Engineering a nanobody against a DUF6176 family protein

The surface covered by this nanobody, on a DUF6176 family protein from Lactobacillaceae, comprised a helical face, neighbouring strands bearing aromatic side chains, and several largely polar loops. All structures and binding effects here are a prediction model's estimates, presumably reasonable but never measured.

Target: MLELEGFPIFSNKIEKAKDWMAFLKTNQKAVNRTLINENMVSEQIFSLTINNTFYLCWYSQQTKPSQPVQQSTDPVDIKHVQFWNECVDNSKPTLKFKLENSFTPT

Starting nanobody: QVQLVESGGGLVQPGGSLRLSCVDSRSSFDYYFKNWYRQAPGKERELVAALITGGYTDYADSVKGRFTISRDNAKNTVYLQMRDLKPEDTAVYYCNLRKYMSSEPAPWGQGTQVTVSS

Co-folded model of the target and the binder:
Amino acid sequence: MLELEGFPIFSNKIEKAKDWMAFLKTNQKAVNRTLINENMVSEQIFSLTINNTFYLCWYSQQTKPSQPVQQSTDPVDIKHVQFWNECVDNSKPTLKFKLENSFTPT
Amino acid sequence: QVQLVESGGGLVQPGGSLRLSCVDSRSSFDYYFKNWYRQAPGKERELVAALITGGYTDYADSVKGRFTISRDNAKNTVYLQMRDLKPEDTAVYYCNLRKYMSSEPAPWGQGTQVTVSS
Repeated sequence: MLELEGFPIFSNKIEKAKDWMAFLKTNQKAVNRTLINENMVSEQIFSLTINNTFYLCWYSQQTKPSQPVQQSTDPVDIKHVQFWNECVDNSKPTLKFKLENSFTPT
Repeated sequence: QVQLVESGGGLVQPGGSLRLSCVDSRSSFDYYFKNWYRQAPGKERELVAALITGGYTDYADSVKGRFTISRDNAKNTVYLQMRDLKPEDTAVYYCNLRKYMSSEPAPWGQGTQVTVSS
């Protein structure tokens, strides 16, 4: 299952969101282990700005339905969740995408 | 319809204590990350305390050691225990509860005023 969703970032947390992305890059091995535990094949994170709102957009592929809540004690996962909670502004609408077509040449 | 109700604010002298409460009637309460924000006049709203999955907490540097976030899942209530209050803590305090990686709206309540003055 392919998903794409953009989460708006608080205007005063854009630099923190950049630190968050650098943190994930530095900890790639731990991130990849977490993705396996969450039934993820792949996950890409994009950014864009529309009308002065900065978004982080997750493009992901899952093998099964995702777990409802992450219960990890891994310090990398805990820090990742802390970044999300600090940066994401759920008072603004997310960018939602409907998958219309998917084509894969062999 | 989601309704957040903050309470427990008031006027207090420097060094005093207050306990703020926030009731959220949504059935997913146990799964939400619990946050307290504050907004002073002319300033942006800032996160002061968070309680996330696994019971991990995080605090703004300006309130560490003075503020404690907690919850009572049976009462769908989040608390902020504030001690050693300072004039700089004067603000409207808001709770905000949200699920990790969810597009579910996380509404702001009306807030509760905390005023610290001699």

Numbering runs sequentially along each chain, without an antibody scheme. Initially, binder Phe33 (CDR1), Ile52 (CDR2) and Tyr100 (CDR3) lay along the target helix bearing His80, Val81, Trp84 and Asn85. Each candidate was compared with its parent, the best design so far, and its mutations were kept only if it improved on that parent.

Consider Y31L with A106S. Predicted affinity was about the same as the parent's. Position 31 in CDR1 made no stable target contact as either residue. Position 106 in CDR3 bonded to target Asn90 backbone to backbone, which alanine and serine can do equally well.

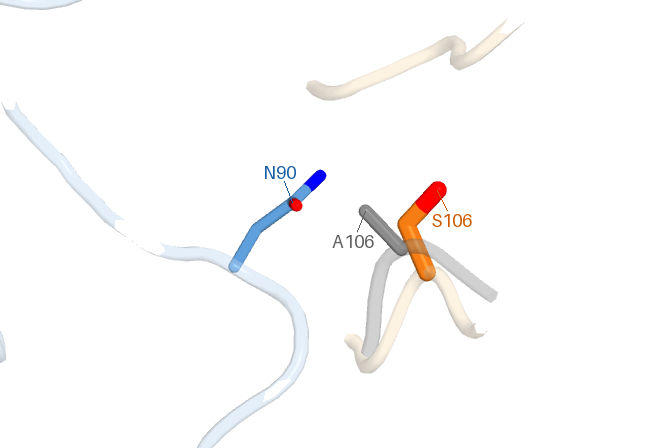
A106S beside target Asn90, with the old side chain gray, the new one orange and the target blue. Dashes in these pictures mark polar contacts in a single prediction; the text counts only contacts that most of the models share.

With N35I, R98K and Y100E, the binder was predicted to bind far less avidly. In the parent, Asn35 hydrogen-bonded to target Asn85, while Arg98 and Tyr100 both lay against target Trp84. The candidate could not be placed reliably. A carboxylate probably suited the aromatic site poorly, although any of the mutations could have contributed.

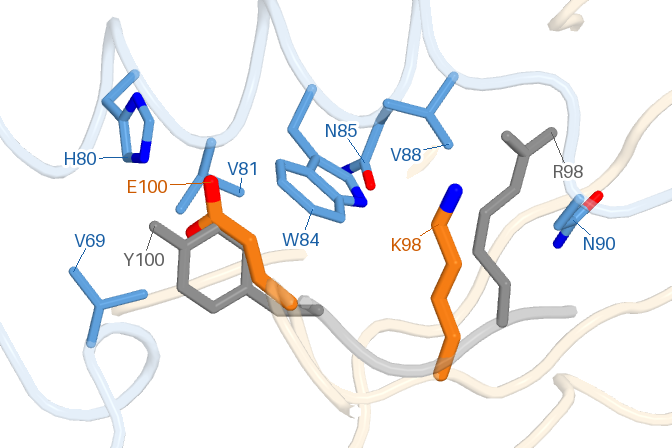
R98K and Y100E near target His80, Trp84 and Asn90.

If tested, F33Y with T57S and Y100S would be expected to fall far behind the parent. No dependable binding arrangement emerged. Binder Thr57 had only grazed target Gln82, whereas the rings at 33 and 100 had covered target Val81 and Trp84, making those changes the likelier causes.

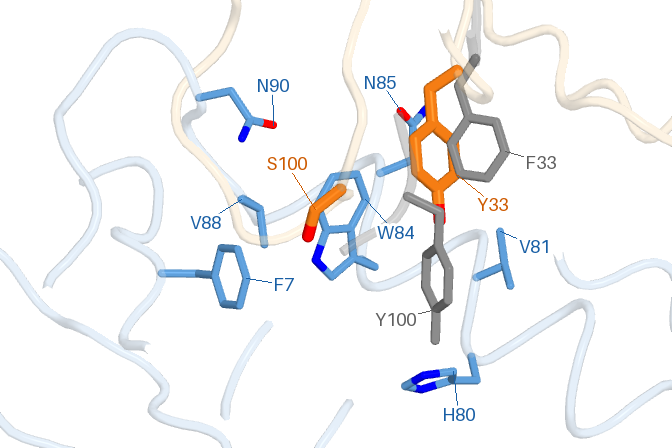
F33Y and Y100S, overlaid on the parent's pose, near target Val81, Trp84 and Asn85.

Consider T53R with R98K. Predicted affinity rose, and this candidate became the parent. In CDR2, Thr53 had rested on target Val69 and Gln70; the longer, positive arginine formed a salt bridge with target Asp77. In CDR3, Lys98 gave up arginine's packing on target Trp84, kept the hydrogen bond to the target backbone at Val88 and added another at Asn85. Backbone carbonyls are good partners for lysine, so either mutation might have supplied the gain.

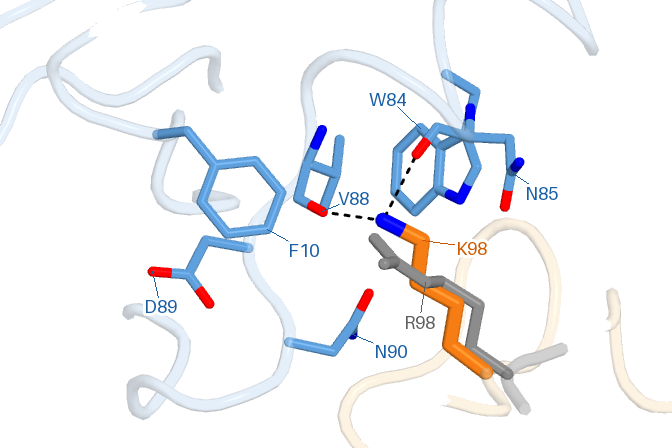
R98K among target Trp84, Asn85, Val88 and Asn90.

With F33I and K99F, the modelled binder held the target less tightly. Ile33 still met target Asn85 but no longer reached Val81 or Trp84, and Phe99, like the lysine before it, only skimmed the target. Binder Ile52 and Lys98 also lost their packing on target Asn85. The branched isoleucine perhaps could not span the helix as a flat ring did.

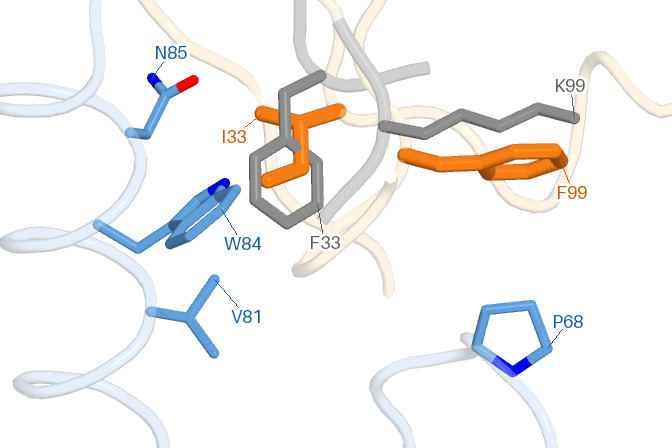
F33I and K99F near target Pro68, Val81, Trp84 and Asn85.

If tested, N35T with K99V and E104N should, by prediction, trail the parent badly. The model found no convincing complex. Binder Lys99 and Glu104 had made only glancing contacts, but Asn35 had hydrogen-bonded to target Asn85. The shorter threonine might have missed that partner, though its effect was not isolated.

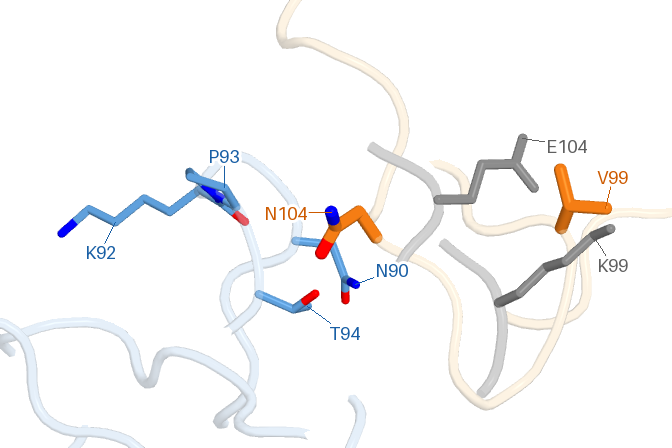
E104N and K99V, overlaid on the parent's pose, with target Asn90, Lys92, Pro93 and Thr94.

Consider M101L with S103Y, both in CDR3. Computed affinity dropped sharply. Leu101 retained methionine's contacts with target Phe7, Trp58 and Trp84. Tyr103 lay across target Pro93, Thr94 and Lys96, but lacked serine's hydrogen bond to that lysine. Contacts around target Asn90 also shifted, suggesting a readjusted binder loop, yet these changes hardly explained so large a loss.

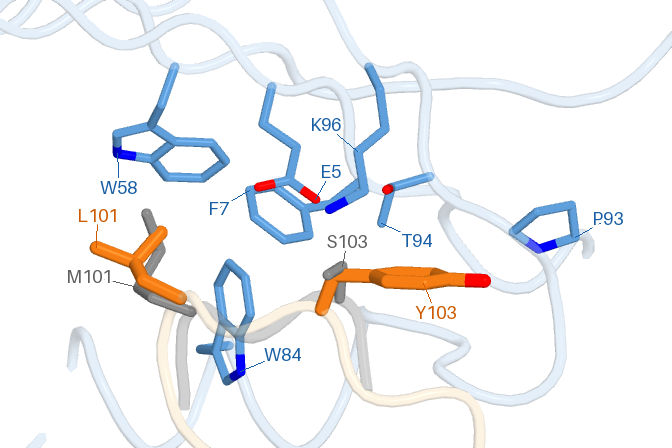
M101L and S103Y with target Phe7, Trp58, Trp84, Pro93 and Lys96.

With S102E alone, the binder was predicted to bind more avidly, and the mutation was carried forward. Glu102 lost serine's backbone hydrogen bond to target Asn90 and only brushed target Phe7, Trp84 and Thr94. Some packing elsewhere was lost too, but binder Asn96 and Leu97 gained hydrogen bonds to target Asn90, and binder Arg53 settled against target Gln70. The benefit was probably indirect, although the same new bonds had appeared in the preceding candidate and so were insufficient by themselves.

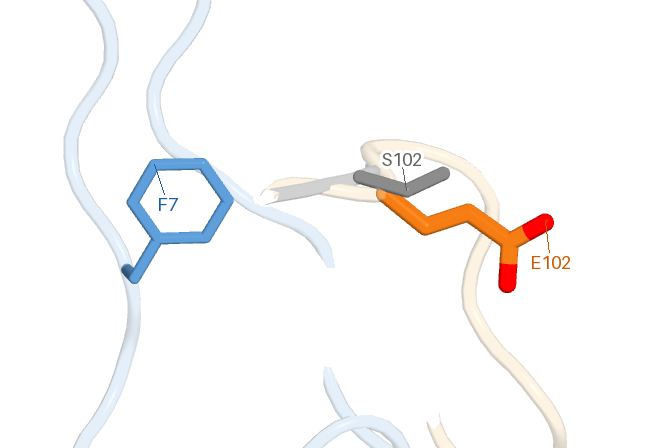
S102E beside target Phe7.

If tested, K98N with Y100F would be expected to finish far behind the parent. The short Asn98 lost lysine's bonds to the target backbone at Asn85 and Val88. Phe100 packed broadly and gained a backbone hydrogen bond to target Gln70, but lacked tyrosine's bond to target His80. Binder Leu97 and Ala106 also lost their bonds to target Asn90. Extra packing apparently could not replace these polar contacts.

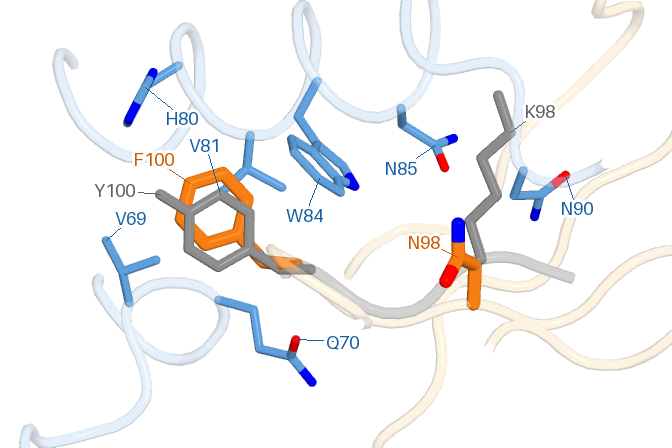
K98N and Y100F with target Gln70, His80, Trp84 and Asn90.

Consider I52S, Y100S and M101S together. Predicted affinity fell steeply, and the binder's placement became uncertain. Ile52 had touched target Gln82, Tyr100 had covered target Val69, His80 and Trp84, and Met101 had rested in the target's aromatic cluster. Small, polar serines presumably left much of this surface uncovered.

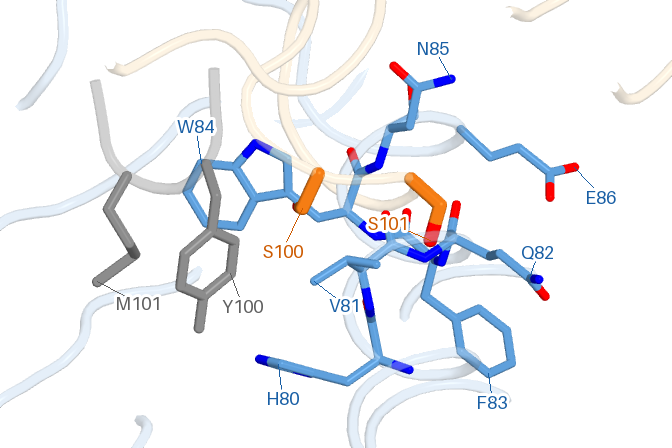
Y100S and M101S, overlaid on the parent's pose, near target His80, Val81 and Trp84.

With I52D and E104N, modelled binding was far weaker, with no reliable docked structure. Binder Glu104 had scarcely reached target Asn90, while Ile52 had leaned on target Gln82. Aspartate is costly to strip of water and may have been unwelcome against the helix, but E104N could not be excluded as a cause.

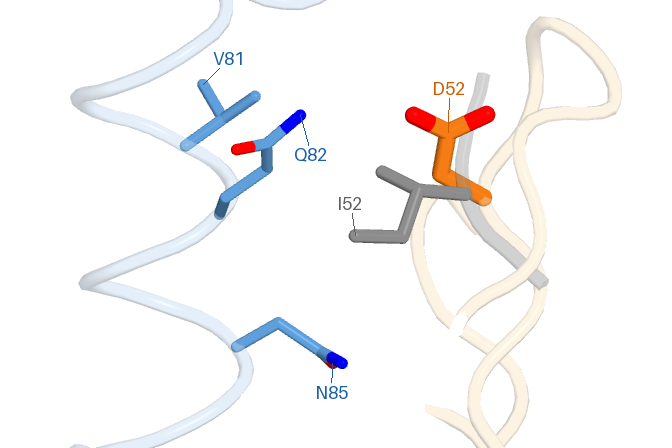
I52D, overlaid on the parent's pose, beside target Val81, Gln82 and Asn85.

If tested, F29S with Y31L and A106S should, by prediction, come out ahead, and it became the parent. Unlike the tyrosine it replaced, Leu31 nestled against target Pro68, Gln70 and Gln71, with its backbone bonded to Gln70. Binder Phe33 gained packing on target Trp84, and Tyr100 on target Gln70, while Arg53 lost its packing there. Ser106 kept the backbone bond to target Asn90, and position 29 made no lasting contact before or after. Since Y31L with A106S had earlier been neutral, either F29S or the mutations inherited in between probably let CDR1 reach the target.

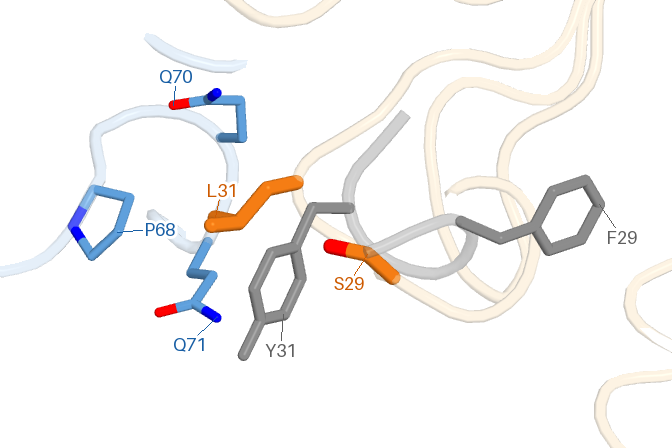
Y31L and F29S with target Pro68, Gln70 and Gln71.

Consider Y100N alone. Computed affinity was greatly lowered, and no trustworthy complex remained. The tyrosine had spanned target Val69, Gln70, His80, Val81 and Trp84 while hydrogen-bonding to His80. Asparagine can also form hydrogen bonds, so the result suggested that the ring's reach and broad surface mattered.

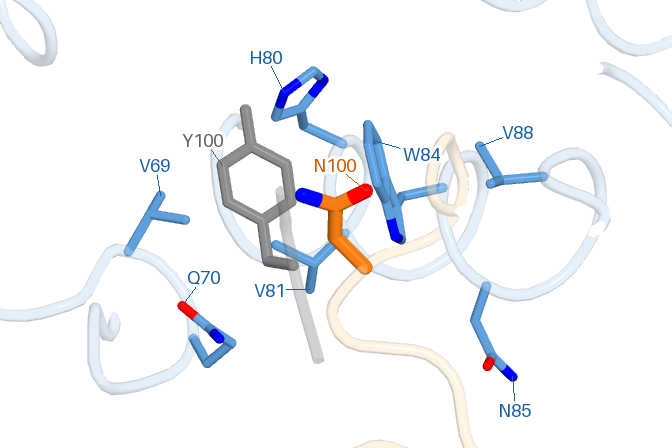
Y100N, overlaid on the parent's pose, among target Val69, His80, Val81 and Trp84.

With I52K alone, the binder was predicted to bind far less avidly and had no well-defined position on the target. In this parent, Ile52 only lightly touched target Val81, Gln82 and Asn85, so lost contacts explained little. Taken with the serine and aspartate candidates, the result suggested that this site needed a nonpolar side chain, perhaps partly to support the binder's own loops.

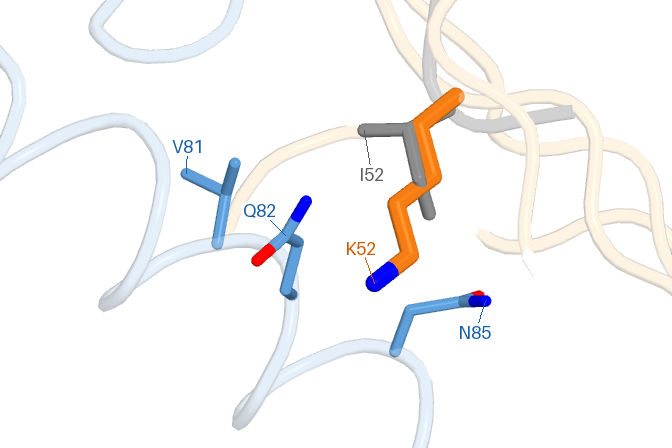
I52K, overlaid on the parent's pose, beside target Val81, Gln82 and Asn85.

If tested, F33R with K99D and Y100V would be expected to lag far behind the parent. The candidate could not be docked with confidence. It lacked both rings that had covered target Gln70, Val81 and Trp84, a plausible cause, and it also reversed the charge at binder position 99.

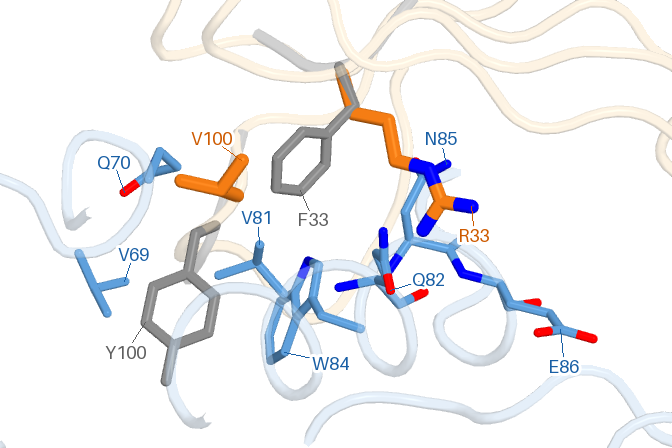
F33R and Y100V, overlaid on the parent's pose, near target Gln70, Val81 and Trp84.

Consider F33N with K98Q. Predicted affinity was much lower than the parent's. Asn33 gained a hydrogen bond to target Asn85 but surrendered the ring's contacts with target Gln70, Val81 and Trp84. The neutral Gln98 held the target backbone at Val88 but released Asn85. The new bond seemingly repaid little of what was lost.

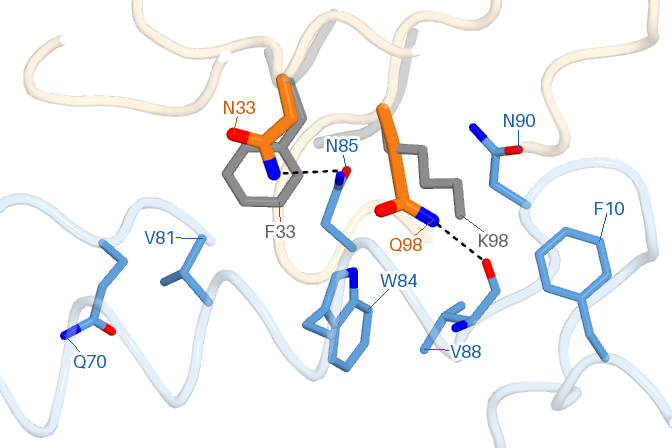
F33N and K98Q with target Val81, Trp84, Asn85 and Val88.

With K99S alone, computed binding was far weaker, and the model settled on no credible arrangement. Binder Lys99 had merely grazed target Gln70 and Trp84, so its contacts did not explain the result. It may have helped shape CDR3 between Lys98 and Tyr100, which would fit the losses in candidates carrying phenylalanine, valine or aspartate there.

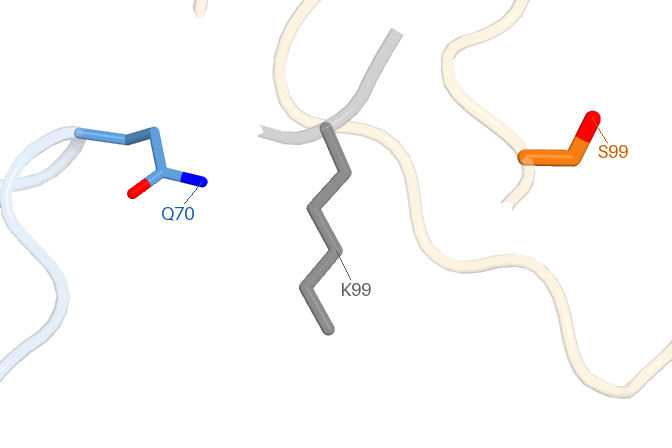
K99S, overlaid on the parent's pose, near target Gln70.

The best design overall carried F29S, Y31L, T53R, R98K, S102E and A106S. It was predicted to bind far better than the starting nanobody, through a confidently modelled interface.

Final nanobody: QVQLVESGGGLVQPGGSLRLSCVDSRSSSDLYFKNWYRQAPGKERELVAALIRGGYTDYADSVKGRFTISRDNAKNTVYLQMRDLKPEDTAVYYCNLKKYMESEPSPWGQGTQVTVSS

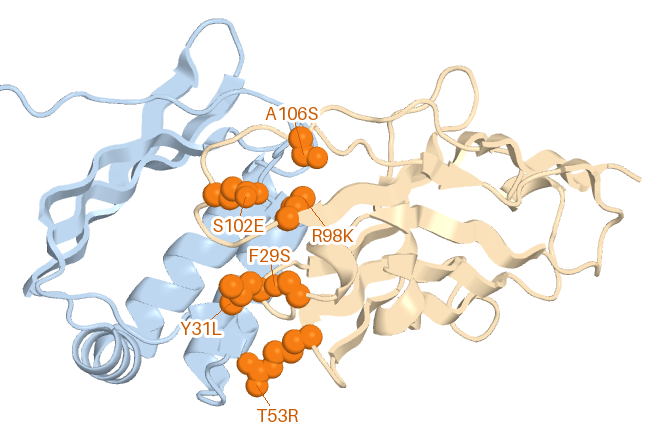
The final complex, with the target pale blue, the binder pale orange and side chains that differ from the start as orange spheres.

The predictions favored a binder that covered target Val81 and Trp84 with the rings of Phe33 and Tyr100, with the tyrosine also bonding to target His80 and Met101 resting against target Phe7 and Trp58. Around this core they favored polar anchors: binder Asn35 at target Asn85, a long, positive side chain at 98 reaching the target backbone, and CDR3 backbone bonds to target Asn90.

At the rim, the predictions favored binder Glu102, Leu31 in company with Ser29, and Arg53, which arrived with Lys98 and in the final model bonded to the backbone of target Gln70 instead of pairing with Asp77. They argued most directly against removing the ring at binder position 100, placing a charge at 52 or shortening Lys99 to serine, even though the last two sites made little contact with the target. Candidates that replaced Phe33 or Asn35, put a neutral amide at 98 or combined Leu101 with Tyr103 were also disfavored, although those mutations were never examined singly.